# Mutating a nanobody against a bacterial UBP-type domain

Our target was a bacterial UBP-type domain-containing protein, possibly a single domain of it. Its site was built mostly from strands and loops, with aromatic and aliphatic side chains lying among charged ones.

The target sequence: MTCEHLNNLIVENLISKAAYPIFRCEECIKINSRWVHLRICQTCGKMLCCDSSKHQHARRHYEATNHAVVSSAELGELWLWCFADEQGKEY

The starting nanobody (VHH): QLQLVESGGGLVQAGGSMRLSCAASGSISSHTMGWHRQAPGKQRELVAAITGGITAEDDSVKGRFTISRDNTKNTVYLQMNSLKVEDTAVYYCARLKIVRDTAEIYWGQGTQVTVSS

In silico complex, binder last:
Amino acid sequence: MTCEHLNNLIVENLISKAAYPIFRCEECIKINSRWVHLRICQTCGKMLCCDSSKHQHARRHYEATNHAVVSSAELGELWLWCFADEQGKEY
Amino acid sequence: QLQLVESGGGLVQAGGSMRLSCAASGSISSHTMGWHRQAPGKQRELVAAITGGITAEDDSVKGRFTISRDNTKNTVYLQMNSLKVEDTAVYYCARLKIVRDTAEIYWGQGTQVTVSS
Repeated sequence: MTCEHLNNLIVENLISKAAYPIFRCEECIKINSRWVHLRICQTCGKMLCCDSSKHQHARRHYEATNHAVVSSAELGELWLWCFADEQGKEY
Repeated sequence: QLQLVESGGGLVQAGGSMRLSCAASGSISSHTMGWHRQAPGKQRELVAAITGGITAEDDSVKGRFTISRDNTKNTVYLQMNSLKVEDTAVYYCARLKIVRDTAEIYWGQGTQVTVSS
């Protein structure tokens, strides 16, 4: 266990996809672009597109804000990713 | 590569119960495991997933299906109760692998579940 960003997270306190009425990349809609899969920033709750997407908005968000950890917004994907340490954690 | 082999499917009457098993060729203890199903003419859909002690279930099966696992046997189970005709599908065992901030899903061969009225 080498990532303190992931180790300091409490699963019960994660920002849940259940709180979202609409599943869309908040940045892609501003530029009329599409995404592959969605991530939720665990610092601020922005829903943003993944690294497989054309614009990689979740990674760009990390680069701009230092919000290091995202969760998958996809059903049945019980995992976190830390951009800073390049490590994943399944929960 | 991890291999997944499903078993336990078959024919069952509506209201009945059935337990599916998925034997993995390697350790599953640190991975998200799941069951998906594909009904005739439909897309494959998630039924349930488990990581550690946390589960996620599709709303259509909550309260009726239970996912569990035995890490010492590298086996995942799906207990299906109160079966309905609409549960008829091929059921696939799945293992999730995190690849950067994305996921890949590795599939078993599937096992047929047919629910008759």

Every structure here was computed, and every verdict on binding was a prediction from a modeled interface score, with nothing measured. Residues were numbered sequentially along each chain, without an antibody numbering scheme.

At the start, the nanobody's CDR3 loop lay against target W79 and W81 and reached R39 and D51. CDR1 met target E90, while CDR2 and framework L46 covered a patch including target L75, G76, L78 and Y91. Each mutant was made from the best design so far, the incumbent, and compared with it.

## T102→D

The first mutant, T102→D in CDR3, was about level with the incumbent by the score. Threonine had only grazed target R39, S52 and W79, whereas aspartate hydrogen-bonded to H37 and S52 and formed a salt bridge with R39. But the binder's neighboring D101 lost its own bridge to R39, so gain and loss may have canceled. The mutation was not kept.

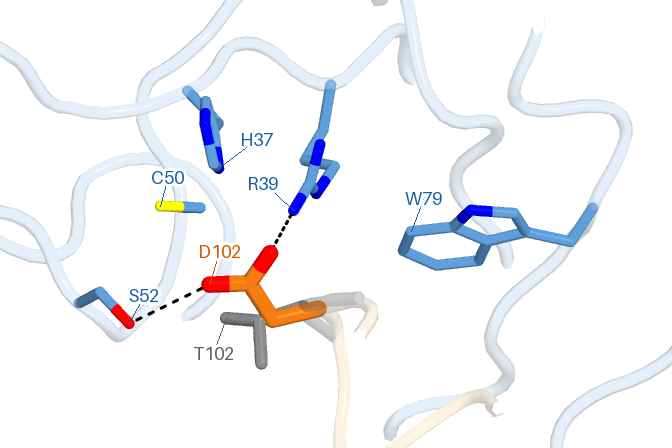
T102→D, with the old side chain gray, the new one orange, and target residues including H37, R39 and S52 blue. Each close-up shows one of several predicted models, with close polar atoms joined by dashes; a bond that most other predictions lack is treated as absent in the text.

## D101→L

With D101→L in CDR3, the nanobody was predicted to bind more weakly. Aspartate had made a salt bridge with target R39, hydrogen-bonded to the backbone of D51, and rested against C50, W81 and F83. The mutant could not be placed reliably, perhaps because a leucine side chain offered neither polar interaction.

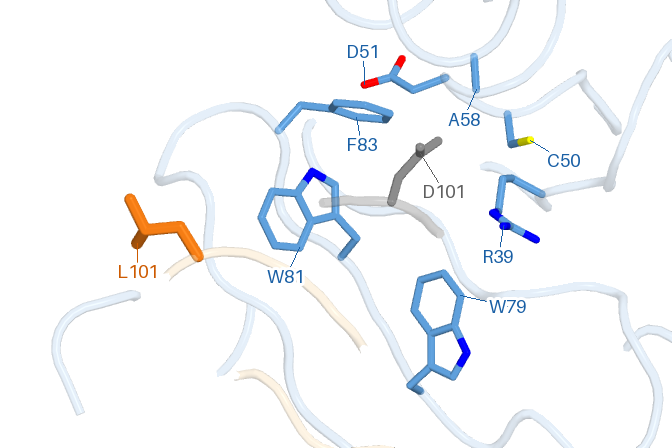
D101→L, overlaid on the earlier pose near target R39, D51 and W81.

## A103→P

A103→P, also in CDR3, was inferior by the score. Alanine had sat against target W79, and the proline version yielded no dependable complex. Proline restricts the backbone and lacks an amide hydrogen, so it may have distorted the loop.

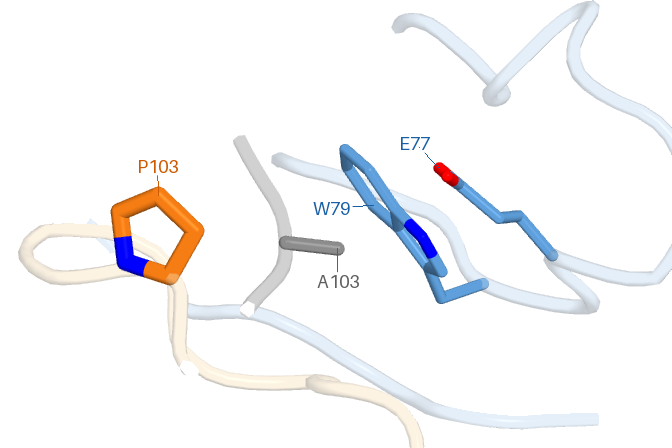
A103→P, overlaid on the earlier pose beside target E77 and W79.

## T32→K

The CDR1 mutant T32→K was predicted to bind more weakly. Threonine had held target E90 through backbone and side-chain hydrogen bonds. You might expect lysine to suit a glutamate, yet the mutant's position was uncertain. Its long side chain may have fitted poorly where a short one already reached.

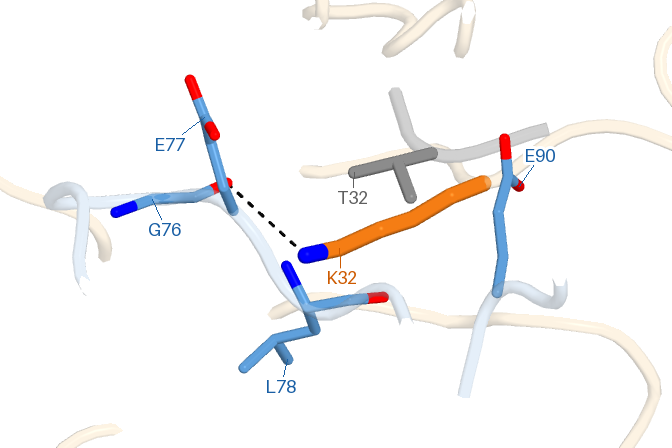
T32→K with target E77, L78 and E90.

## I98→F

Back in CDR3, I98→F came out inferior by the score. Isoleucine had nestled among target W79, W81, G88 and E90. No trustworthy arrangement emerged for phenylalanine, which suggested that this spot required a particular shape as well as hydrophobicity.

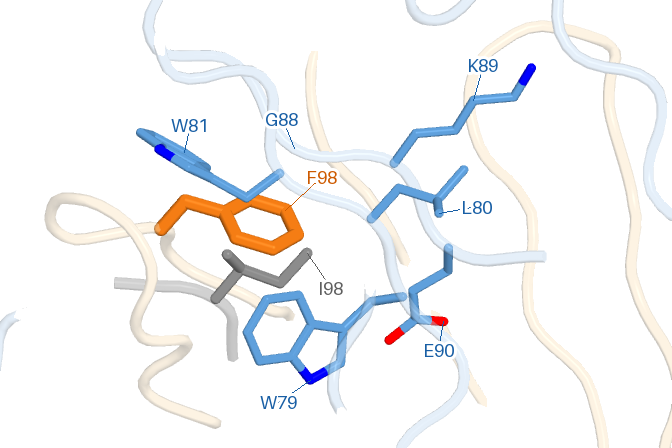
I98→F among target W79, W81, G88 and E90.

## D101→V

D101→V gave a nanobody predicted to bind more weakly. Valine was close to aspartate in size, but had no carboxylate for target R39 or the D51 backbone. That loss was a plausible cause, though the modeled complex was too uncertain to show it.

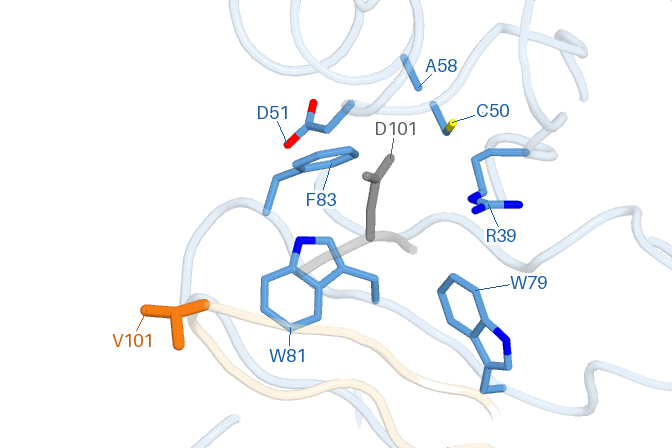
D101→V, superimposed on the earlier pose with target R39, C50 and D51.

## D101→Y

The next mutant, D101→Y, was inferior by the score. An aromatic ring might have suited target W81 and F83, which aspartate had touched, but no convincing binding mode appeared. Like leucine and valine, tyrosine removed the charge that had paired with target R39.

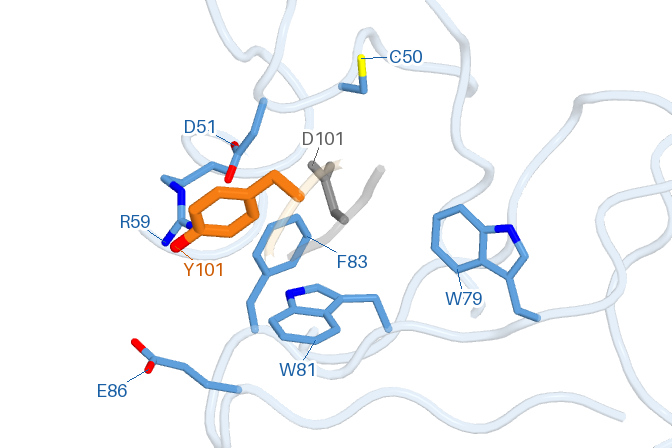
D101→Y, superimposed on the earlier pose with target D51, W81 and F83.

## I98→R

Carrying I98→R, the binder was predicted to bind more weakly. Arginine could in principle stack on the target's tryptophans or pair with its E90, but the mutant found no well-defined position. As with phenylalanine, a larger side chain may not have fitted the space isoleucine filled.

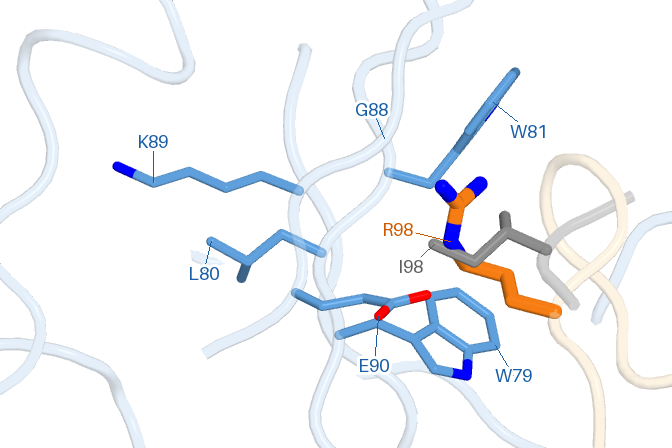
I98→R near target W79, W81 and E90.

## S30→G

S30→G in CDR1 was far superior by the score and became the incumbent. Serine had only brushed target E90, and glycine did the same, so the contacts did not explain the gain. One possibility was that glycine allowed a backbone shape that seated the loop better.

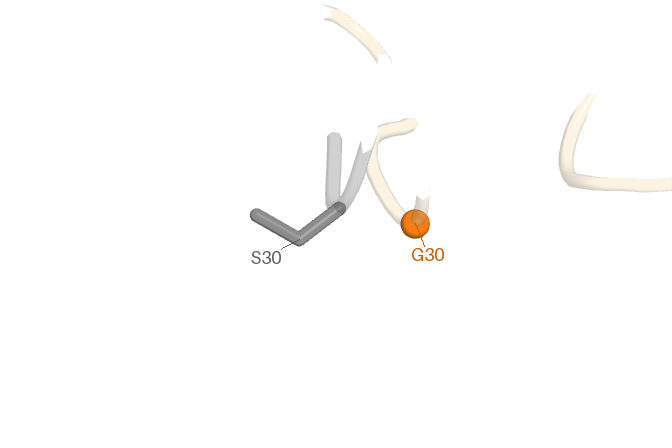
S30→G, with no target residue near enough to draw.

## R100→G/A103→P

The CDR3 double mutant R100→G/A103→P was predicted to bind far more weakly than the new incumbent. Binder R100 had formed a salt bridge with target D51, though near the like-charged R59, and A103 had leaned on target W79. The mutant's contacts could not be read with confidence. Proline had already hurt in an earlier background, but each mutation's share here was unknown.

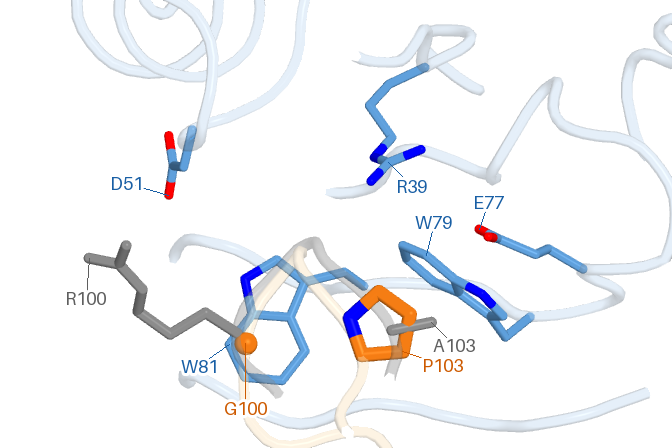
R100→G/A103→P with target D51, W79 and W81.

## T32→I/R100→G

By the score, T32→I/R100→G was far inferior. It removed both the hydroxyl that had bonded to target E90 and the charge that had paired with target D51, and no reliable complex resulted. Either loss could have mattered, as could added flexibility in CDR3.

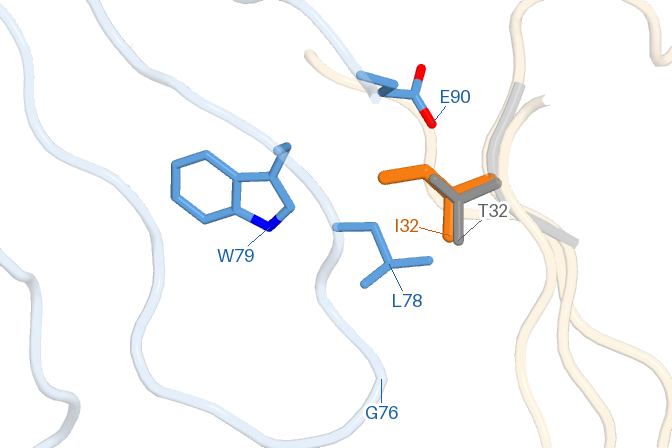
T32→I, overlaid on the earlier pose near target L78, W79 and E90.

## L96→N

The CDR3 mutant L96→N was predicted to bind far more weakly. Leucine had lain against target E77 and W79, while the asparagine version could not be positioned with certainty. The two side chains were similar in size, so a polar amide was probably a poor substitute for hydrocarbon beside the tryptophan.

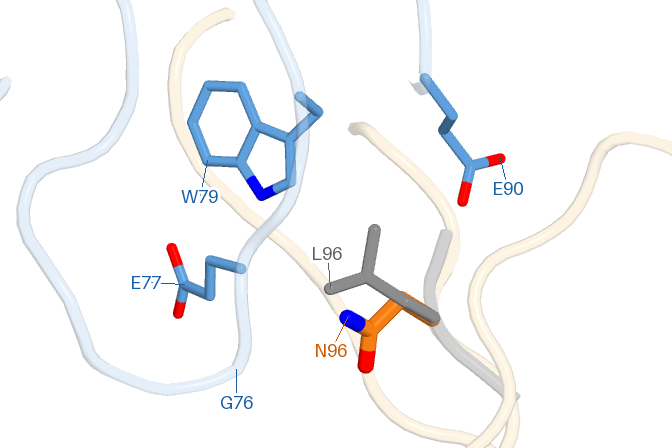
L96→N beside target E77, W79 and E90.

## T102→G

T102→G was inferior by the score. Glycine kept threonine's faint contacts with target R39 and W79 but lost the one with S52. So small a change explained little, and a looser CDR3 may have contributed.

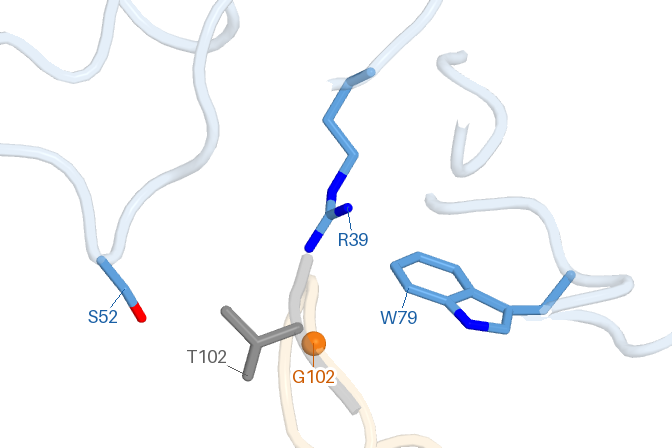
T102→G with target R39, S52 and W79.

## E57→Y/T102→E

E57→Y/T102→E, spanning CDR2 and CDR3, was predicted to bind more tightly, and both mutations joined S30→G in the incumbent. Binder E57 had made no lasting contact, and tyrosine merely skimmed target L75. At 102, glutamate replaced threonine's glancing contacts with hydrogen bonds to target H37 and S52, a salt bridge to R39, and packing against C50 and S52. Binder L96 also gained contact with target E90.

Recall that aspartate at 102 had cost binder D101 its salt bridge. Glutamate did not, perhaps because its extra length let both acids share target R39. Still, neither mutation was tested alone, so the credit belonged to the pair.

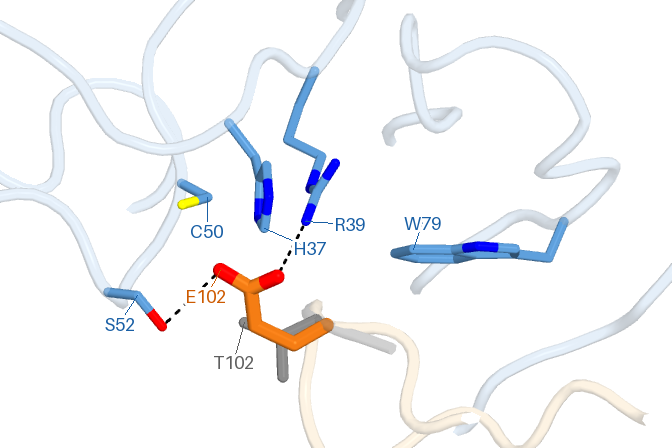
T102→E among target H37, R39, C50 and S52.

## I105→Y

I105→Y in CDR3 was superior by the score and was carried forward. Isoleucine had had no steady partner, and tyrosine only just reached target E77. Elsewhere, binder L46 gained packing against target G76, binder D58 against L75, and binder A103 against E77. The benefit may therefore have come from the nanobody settling against this target loop.

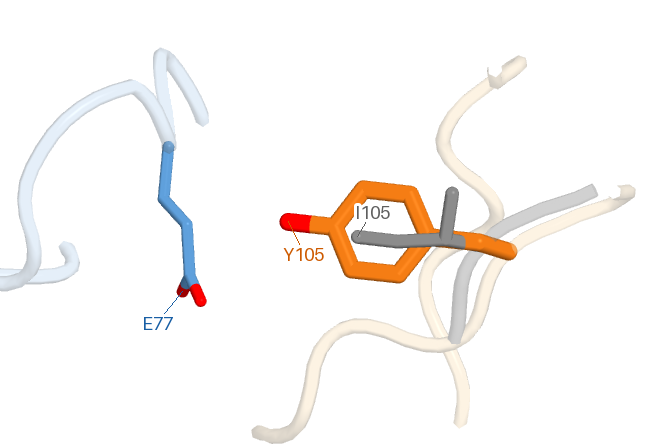
I105→Y beside target E77.

## T32→I/D101→T

With T32→I/D101→T, the nanobody was predicted to bind far more weakly. Isoleucine kept the backbone hydrogen bond to target E90 and pressed against L78, W79 and E90, but lost the side-chain bond. Threonine at 101 kept the backbone bond to target R39 and contact with D51 and W81, while giving up the salt bridge, the bond to D51's backbone and the packing against C50.

Binder L46 also lost contact with target G76, as did binder T51 and L96 with target E90. New packing apparently could not replace what was lost, though the two mutations' effects could not be separated.

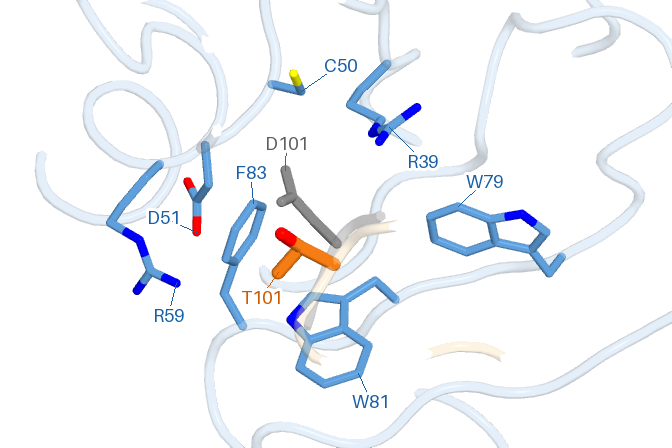
D101→T with target R39, C50, D51 and W81.

## T51→F/I98→E

T51→F/I98→E was far inferior by the score. In CDR2, T51 had fitted against target L78, E90 and Y91, while binder I98 had contacted target W79, W81 and G88 through E90. No credible placement emerged for the mutant. Phenylalanine may have crowded its patch, or glutamate may have been unwelcome between the target's tryptophans and its acidic E90.

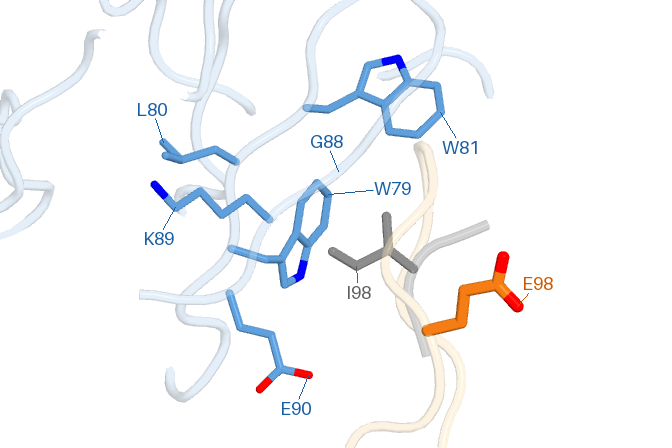
I98→E among target W79, W81, K89 and E90.

## S30→G/E57→Y/T102→E/I105→Y

The best design overall carried S30→G/E57→Y/T102→E/I105→Y. It was predicted to bind far more tightly than the start, and its interface was modeled with confidence.

Its sequence: QLQLVESGGGLVQAGGSMRLSCAASGSISGHTMGWHRQAPGKQRELVAAITGGITAYDDSVKGRFTISRDNTKNTVYLQMNSLKVEDTAVYYCARLKIVRDEAEYYWGQGTQVTVSS

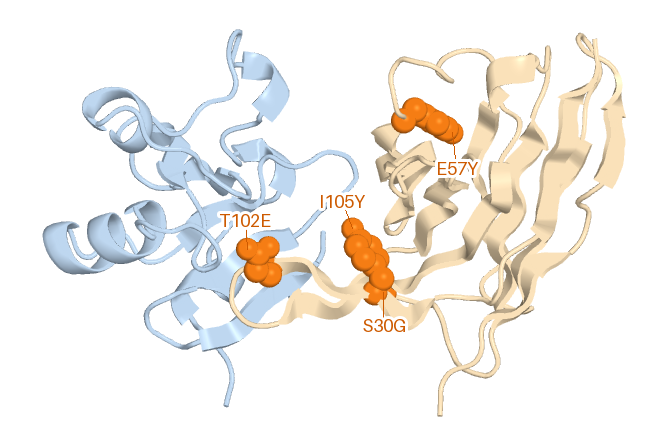
The whole final complex, with the target pale blue, the binder pale orange, and side chains that differ from the start as orange spheres.

So what did this target want? The predictions favored acidic side chains facing its R39: aspartate at binder 101, and glutamate at 102, which also reached target H37 and S52. Over the target's W79 and W81, they favored aliphatic packing from binder L96, I98 and A103. Binder T32 supplied a short hydrogen-bonding side chain for target E90, while L46, A49, T51, I54 and D58 covered the adjoining patch. At the margins, the predictions favored glycine at 30 and tyrosine at 105, with Y57 and E102 supported only as a pair.

They argued against removing the charge at 101, enlarging 98, or placing asparagine at 96, lysine at 32, glycine at 102 or proline at 103. Isoleucine at 32, phenylalanine at 51, glutamate at 98 and glycine at 100 appeared only in disfavored pairs, so the case for avoiding each was less direct.